# Reading an antibody interface on CutA

The antibody Fv covered a mixed surface on the periplasmic divalent cation tolerance protein CutA: strands bearing aromatic and charged side chains, parts of two helices, and a loop with accessible backbone groups.

Target: MKYCMVFMTAPQGPEARSLADMLLKKRLCACVNIVKGMASFFWWQGRIDAARESLLIAKTEQRLLKKIVREVRRVHSYSVCEIIAMPIVAGSAPYLEWISASLRKGRTA

Starting Fv: VH: QVQLKESGPDLVQPSQTLSLTCTVSGFSLTTYHVHWVRQPPGKGLEWVGTLGNAGATFYNSALKSRLSISRDTSKNQVFLKLSSLETEDTAMYYCTRPSSPRRYARALEYWGQGTSVTVSS VL: DIQMTQTTSSLSASLGDRVTFSCRASQDIDDNVNWYQQKPDGTVKLLIFYANRLNSGVPSRFSGSGSGTDYSLTIANLEQEDFATYFCQQAYNKLLTFGSGTKLEIK

In silico complex, binder last:
Amino acid sequence: MKYCMVFMTAPQGPEARSLADMLLKKRLCACVNIVKGMASFFWWQGRIDAARESLLIAKTEQRLLKKIVREVRRVHSYSVCEIIAMPIVAGSAPYLEWISASLRKGRTA
Amino acid sequence: QVQLKESGPDLVQPSQTLSLTCTVSGFSLTTYHVHWVRQPPGKGLEWVGTLGNAGATFYNSALKSRLSISRDTSKNQVFLKLSSLETEDTAMYYCTRPSSPRRYARALEYWGQGTSVTVSS
Amino acid sequence: DIQMTQTTSSLSASLGDRVTFSCRASQDIDDNVNWYQQKPDGTVKLLIFYANRLNSGVPSRFSGSGSGTDYSLTIANLEQEDFATYFCQQAYNKLLTFGSGTKLEIK
């Protein structure tokens, strides 16, 4: 099984939790970490601007990436969503097995 | 240049369905969300609903049971349908687009001129 | 839902005056407030976003301030085109909630 971390950003406020809840309820991620208060720097109208955002880090199987992108785009306030993935090259076996078990248990809504 | 223009009937009867069109130019409906906002006479602005660039919709909970927002991306049109009209649905209706597809996406920079709708028997 | 309260429904002022509009959110919205101008003909214009950022093309006599739950829009040196209605709007969540507006009338 190939595992990955998925990095997503959201506006400051409640949207990050709403995205995490949706992904967990659909069994698209095993868990989602949310880091609030991230400082983002980016080009805006010819200048470098700054805003506060939330960072989401989801752990999942690589096979679910296309569905995650589709479902997040359906509900995200950003029309151009930051959804990027990195492979998990190694980890503790019980934790990786827990990821797979969390994705296959129960019914999704 | 970015433009939005609302069109539709200016007078409709109670219990009928309102059908409005927002025609956009200067951007793609697959790149930006589009919002509907209304203003009853002598009152403030009220968000009606959102058409997301991926085709999903979000509705004001007070209107959700009567509201349908859709699009035709090839014609650059967003549609609003509001069924079971009441006189309280009398308002100026606007479509609007955010400043940005990312940060500040909840700041509504571009507005249509608005279209006046009266619900009267 | 987050409620946005503008308790003053109208203000009267003269050309050249300085005026301040107030807006209160029902919870801390962490500077996520936008301000709009609506002209008598119904046209709507974004003035200020993120509490104090001036939108492109908006005159520098407009400024925004505040934090937490309390926010303000200030117009210095009022001009004829500034007599309009001003709305605040929370941008903290997707439920784009507006204040009821404050109308600026010529004295």

Every structure and binding effect here came from computed models of the complex, with nothing measured. Numbering is sequential along each chain, without an antibody scheme. Binder residues are marked heavy or light, and unmarked residues belong to CutA. Each design was built from and compared with the reference, the best design up to that point.

## The heavy loops and light CDR2

The first design combined four heavy mutations: H to G at position 33, N to P at 53, S to A at 100 and R to F at 102. Per the model, binding moved sharply downward. Originally, heavy H33 and heavy N53 hydrogen-bonded to the backbone of the H76–S79 loop, heavy S100 lay against W44, and heavy R102 paired with E82. The variant could not be placed reliably, and no single mutation could be blamed.

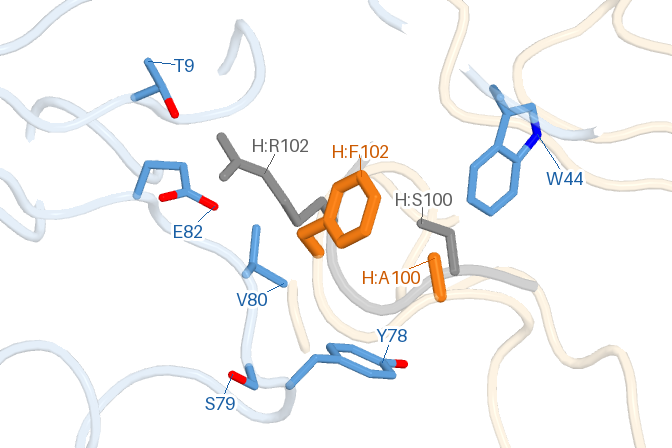
Heavy R to F at 102 and S to A at 100 near W44, Y78 and E82, with old side chains gray, new ones orange and target residues blue. Here and below, any dashes link polar atoms that lie close in one sampled model; the text goes by what most predictions agree on, which may be fewer bonds.

Following R to N at light position 53, predicted binding was greatly reduced. The arginine had formed a salt bridge with D49 and a hydrogen bond to the A50 backbone. Asparagine is shorter and neutral, so it may have fallen short of these partners, though the complex was too uncertain to tell.

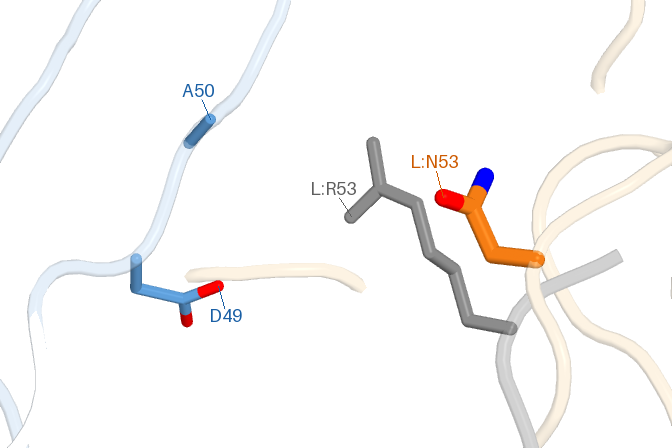
Light R to N at 53 beside D49 and A50.

With R to V at heavy position 102, the computed strength of binding shrank. Arginine had rested against Y78 and V80 while pairing with E82. No dependable structure emerged, but valine's inability to complement that acid was a plausible cause.

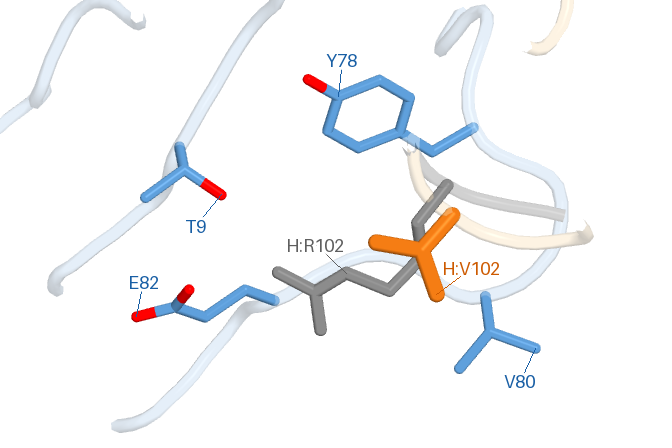
Heavy R to V at 102 near Y78, V80 and E82.

As far as predicted binding went, S to K at light position 56 was neutral. Serine had grazed Q45, and lysine made fuller contact to no evident benefit. The starting Fv remained the reference.

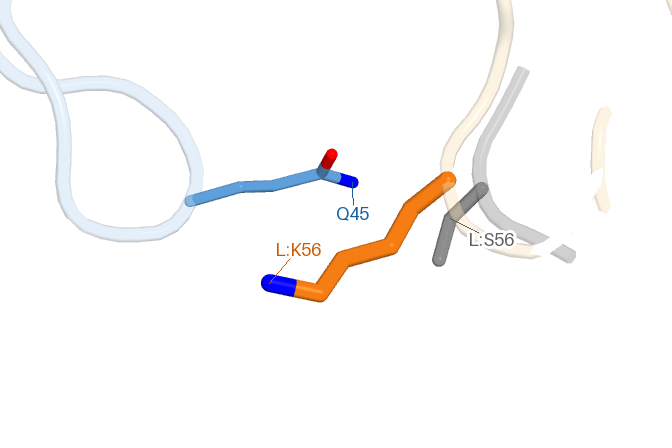
Light S to K at 56 beside Q45.

## Around the strands and the neighboring loop

Next came heavy T to S at position 31 and R to Y at 103. Modelled binding moved upward, and this became the reference. Heavy Y103 kept the contact with F42 but gave up the salt bridge to E53, which heavy R102 took over. Heavy S31 only brushed S79 where threonine had made a backbone hydrogen bond, while heavy H33 gained hydrogen bonds to S79. A ring beside F42, with one arginine serving both nearby acids, may have suited this patch, but neither mutation was tested alone.

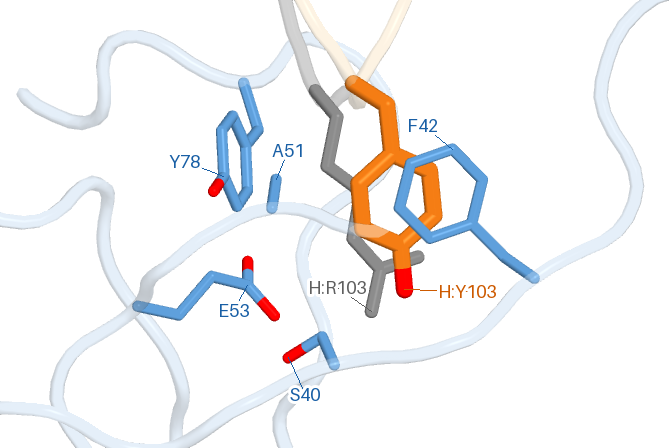
Heavy R to Y at 103 near F42, E53 and Y78.

After heavy N to Y at position 53, A to D at 54, F to L at 58 and Y to H at 103, predicted binding was much reduced. Heavy Y53 gained hydrogen bonds to R73, and heavy H103 bonded to E53. However, heavy D54 hardly reached R73 or R74, heavy L58 lost V75, and heavy positions 33 and 53 stopped hydrogen-bonding to S79. Those losses perhaps outweighed the new polar contacts.

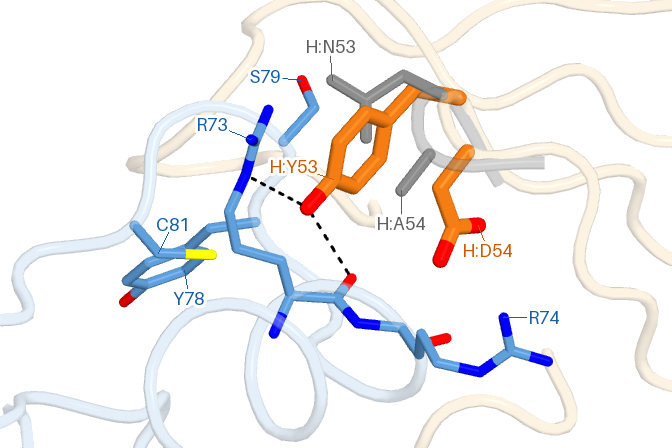
Heavy N to Y at 53 and A to D at 54 near R73, R74 and S79.

Another design joined heavy N to R at position 53 with light D to S at 31, R to K at 53 and Y to T at 92. Its expected binding strength shrank considerably. In the reference, heavy N53 bonded to S79, light D31 and light R53 paired with R52 and D49 respectively, and light Y92 covered G13 and P14. Without a trustworthy placement, the effects could not be separated.

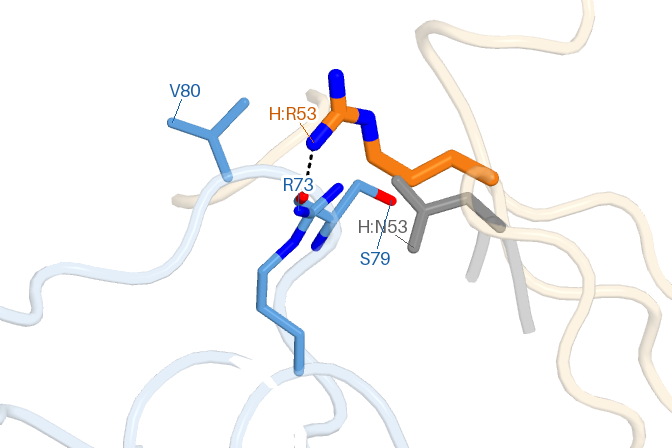
Heavy N to R at 53 near R73, S79 and V80.

Heavy R to E at position 106, together with light D to L at 31, S to T at 56 and Y to R at 92, was highly detrimental to predicted binding. Heavy R106 had paired with E15 and hydrogen-bonded to S77, so glutamate there could have repelled E15. Light L31 also lacked the charge to pair with R52. Both explanations were tentative, since the binding geometry was unresolved.

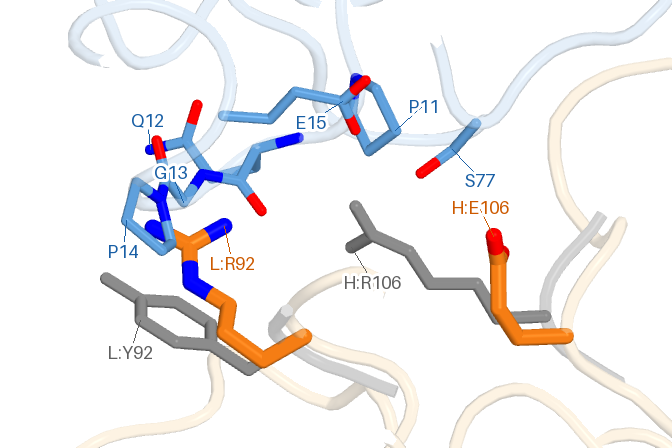
Light Y to R at 92 and heavy R to E at 106, laid onto the earlier design's pose near P14, E15 and S77.

With light D to S at position 31 and Y to E at 92, modelled binding moved downward. Light S31 lost the salt bridge to R52, as did the unchanged light D30. Light E92 still touched P14 but no longer G13. Rings often sit well against glycine and proline, so either poorer packing or lost charge pairing could have contributed.

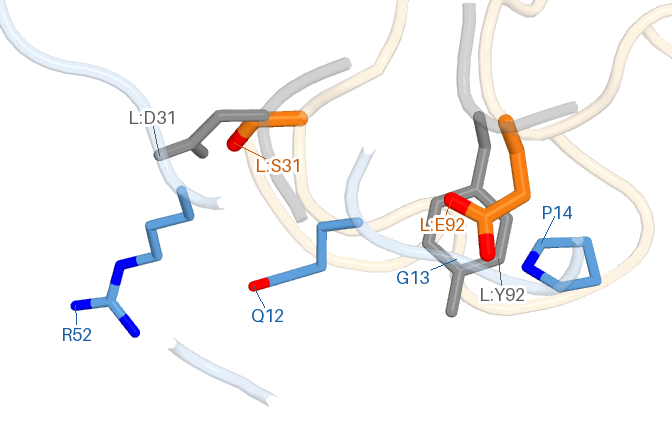
Light Y to E at 92 and D to S at 31 near G13, P14 and R52.

## Heavy CDR2 and the aromatic patch

Following G to F at heavy position 52, predicted binding was enhanced, and the mutation was carried forward. Glycine had made no consistent contact, whereas the ring lay against R74, V75 and H76. Heavy F58 lost its contact with V75, but filling the space beside this helix end apparently more than compensated.

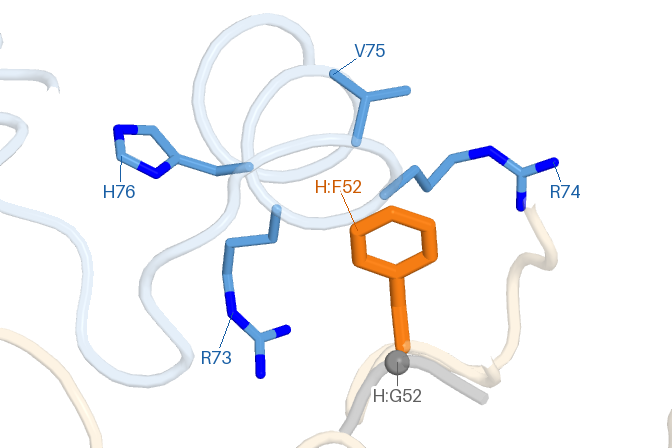
Heavy G to F at 52 beside R74, V75 and H76.

For the design with heavy H to A at position 33 and F to P at 52, computed binding strength shrank steeply. Alanine could not reproduce the histidine's side-chain hydrogen bonds to the H76–S79 loop, and proline removed the newly added aromatic ring while restricting the backbone. Either might have mattered, and the model settled on no convincing arrangement.

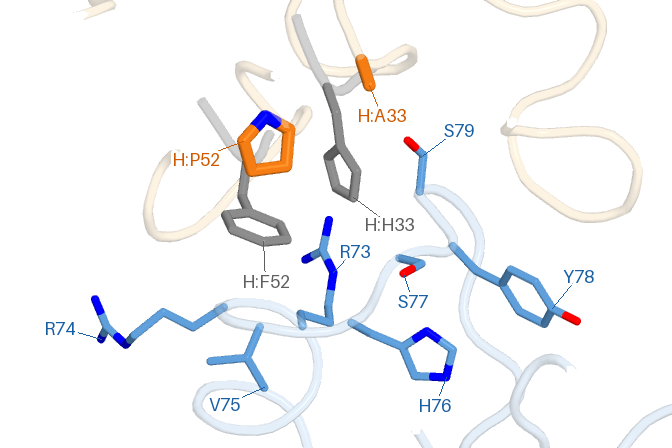
Heavy H to A at 33 and F to P at 52 along R73 through S79.

Heavy A to V at position 54 and Y to F at 104 came with light D to S at 30 and R to H at 53. For predicted binding the set was beneficial, and it became the reference. Heavy V54 reached R74 as well as R73. Heavy F104 gave up hydrogen bonds to D49 and A50, kept F42 and W44, and added A51.

Light S30 lost the R52 salt bridge and only skimmed Q12. Light H53 held D49 through a hydrogen bond, so arginine was not essential in this setting. Extra nonpolar packing may have offset the lost polar contacts, although the credit belonged to the whole set.

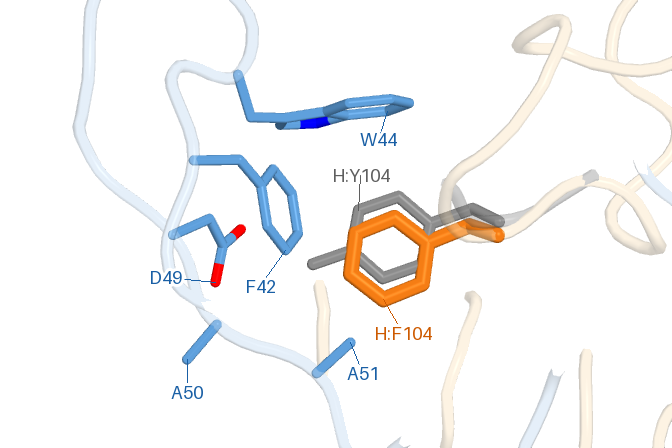
Heavy Y to F at 104 near F42, W44, D49 and A51.

## The CDR3 loops and their neighbors

After Y to F at light position 92, modelled binding moved neither up nor down. Both rings covered G13 and P14, suggesting that the hydroxyl added little. The reference kept tyrosine.

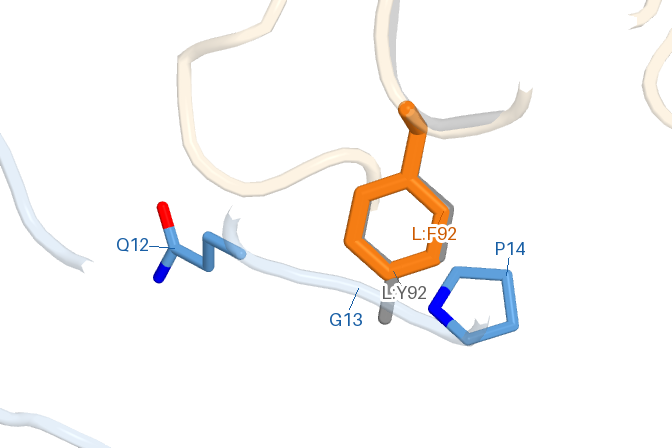
Light Y to F at 92 beside G13 and P14.

Following S to T at heavy position 100, predicted binding was essentially unaltered. Both side chains rested on W44, the extra methyl brought no new partner, and serine stayed.

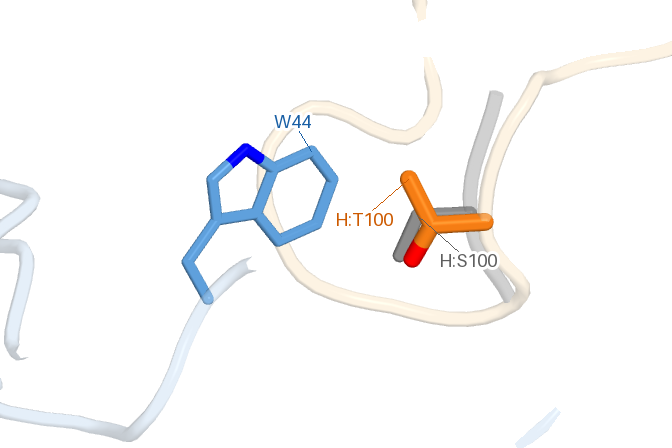
Heavy S to T at 100 beside W44.

With heavy N to P at position 53 and R to F at 102, expected binding strength shrank greatly. Heavy P53 touched S79 without hydrogen-bonding to it. Heavy F102 lay against Y78 and V80 but lost the arginine's salt bridges to E53 and E82 and its hydrogen bond to T9. Packing alone seemed a poor substitute for these polar interactions.

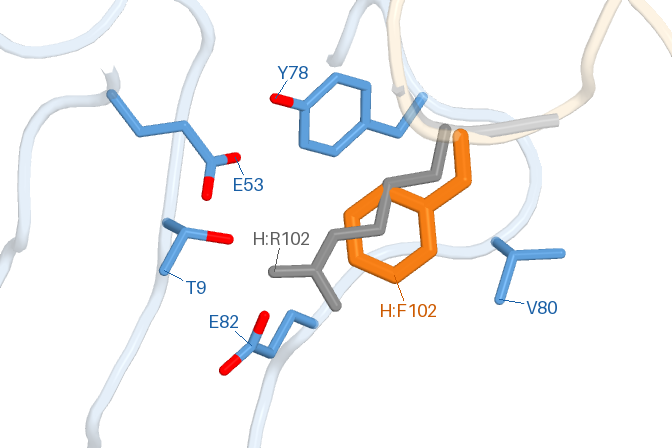
Heavy R to F at 102 near T9, E53, Y78 and E82.

As for computed binding, S to A at heavy position 31 was neutral. The reference by then had a backbone hydrogen bond from this position to S79, and alanine preserved it, probably explaining the tolerance. Serine was retained.

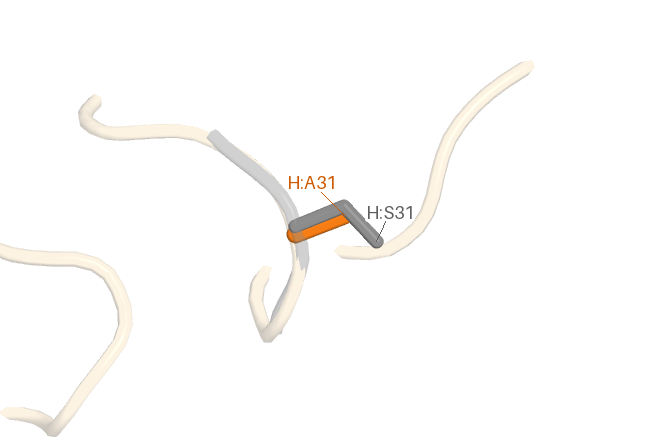
Heavy S to A at 31, with no target residue close enough to be drawn.

Heavy N to P at position 53, P to M at 101, R to V at 102 and Y to R at 103 were tried together. Per the model, binding moved far downward. Heavy M101 kept the backbone bonds to S79 and V80, and heavy R103 took over E53 and E82 as heavy V102 lost them. Relocating the charge did not rescue a design that also lacked the bond to T9 and the one from heavy N53 to S79.

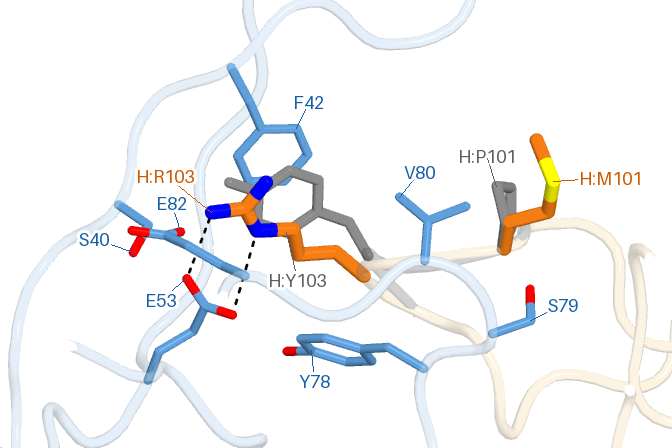
Heavy Y to R at 103 and P to M at 101 near F42, E53, V80 and E82.

Following heavy N to L at position 53 and F to Y at 104, plus light Y to N at 50 and Y to Q at 92, predicted binding was strongly reduced. Hydrogen bonds to S79 were lost at heavy positions 31, 53 and 101, although the last kept its backbone-to-backbone pairing. Heavy Y104 regained D49 but lost A51, light N50 gave up marginal contacts, and light Q92 lost G13. A looser hold on S79 was one possible cause among several.

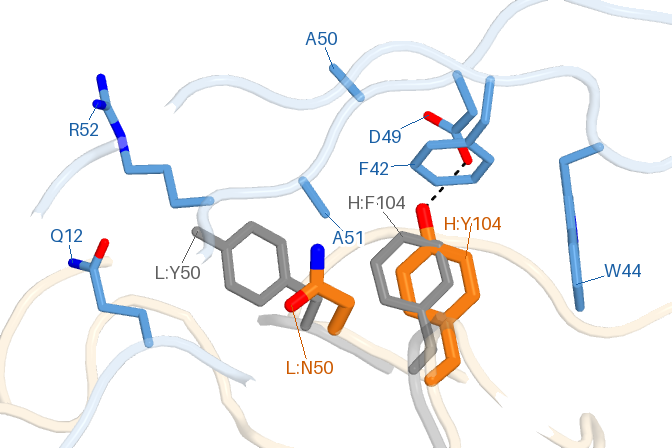
Heavy F to Y at 104 and light Y to N at 50 near F42, W44, D49 and R52.

## What CutA wanted from a binder

The best design carried heavy S31, F52, V54, Y103 and F104 with light S30 and H53. It was predicted to bind far better than the start, with a confidently modelled interface.

Final Fv: VH: QVQLKESGPDLVQPSQTLSLTCTVSGFSLTSYHVHWVRQPPGKGLEWVGTLFNVGATFYNSALKSRLSISRDTSKNQVFLKLSSLETEDTAMYYCTRPSSPRYFARALEYWGQGTSVTVSS VL: DIQMTQTTSSLSASLGDRVTFSCRASQDISDNVNWYQQKPDGTVKLLIFYANHLNSGVPSRFSGSGSGTDYSLTIANLEQEDFATYFCQQAYNKLLTFGSGTKLEIK

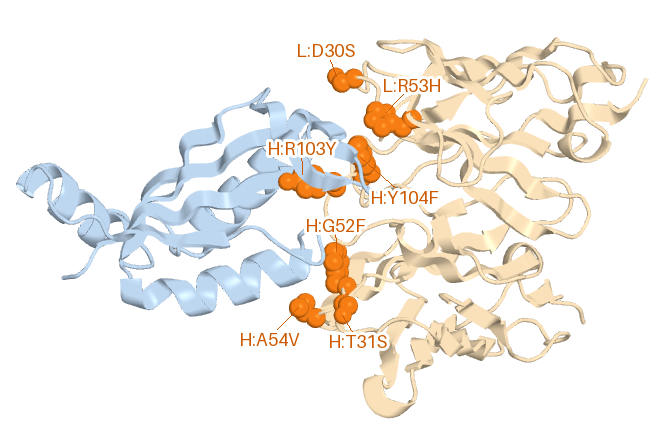
The final complex, with CutA pale blue, the Fv pale orange and side chains that differ from the start as orange spheres.

The predictions favored hydrogen-bonding side chains facing the H76–S79 backbone, supplied by heavy H33 and heavy N53, alongside backbone pairing from heavy P101. They also favored arginines opposite the acids, with heavy R102 at E53 and E82 and heavy R106 at E15. Of these positions, only heavy 102 was tested alone.

Around that polar network, the models preferred nonpolar packing: heavy F52 and V54 against the R73–H76 stretch, and heavy Y103 and F104 over the F42 and W44 patch. Heavy F52 was the only gain isolated by a single mutation. Either tyrosine or phenylalanine at light 92 suited G13 and P14, while light 53 appeared to need a side chain able to engage D49.

The substitutions tried singly at heavy 31, heavy 100 and light 56 made little predicted difference. The predictions argued against a hydrophobic residue at heavy 102 and asparagine at light 53. On the less direct evidence of combined mutations, they also argued against shrinking heavy H33, replacing heavy N53, reversing the charge at heavy 106 or removing the ring at light 92.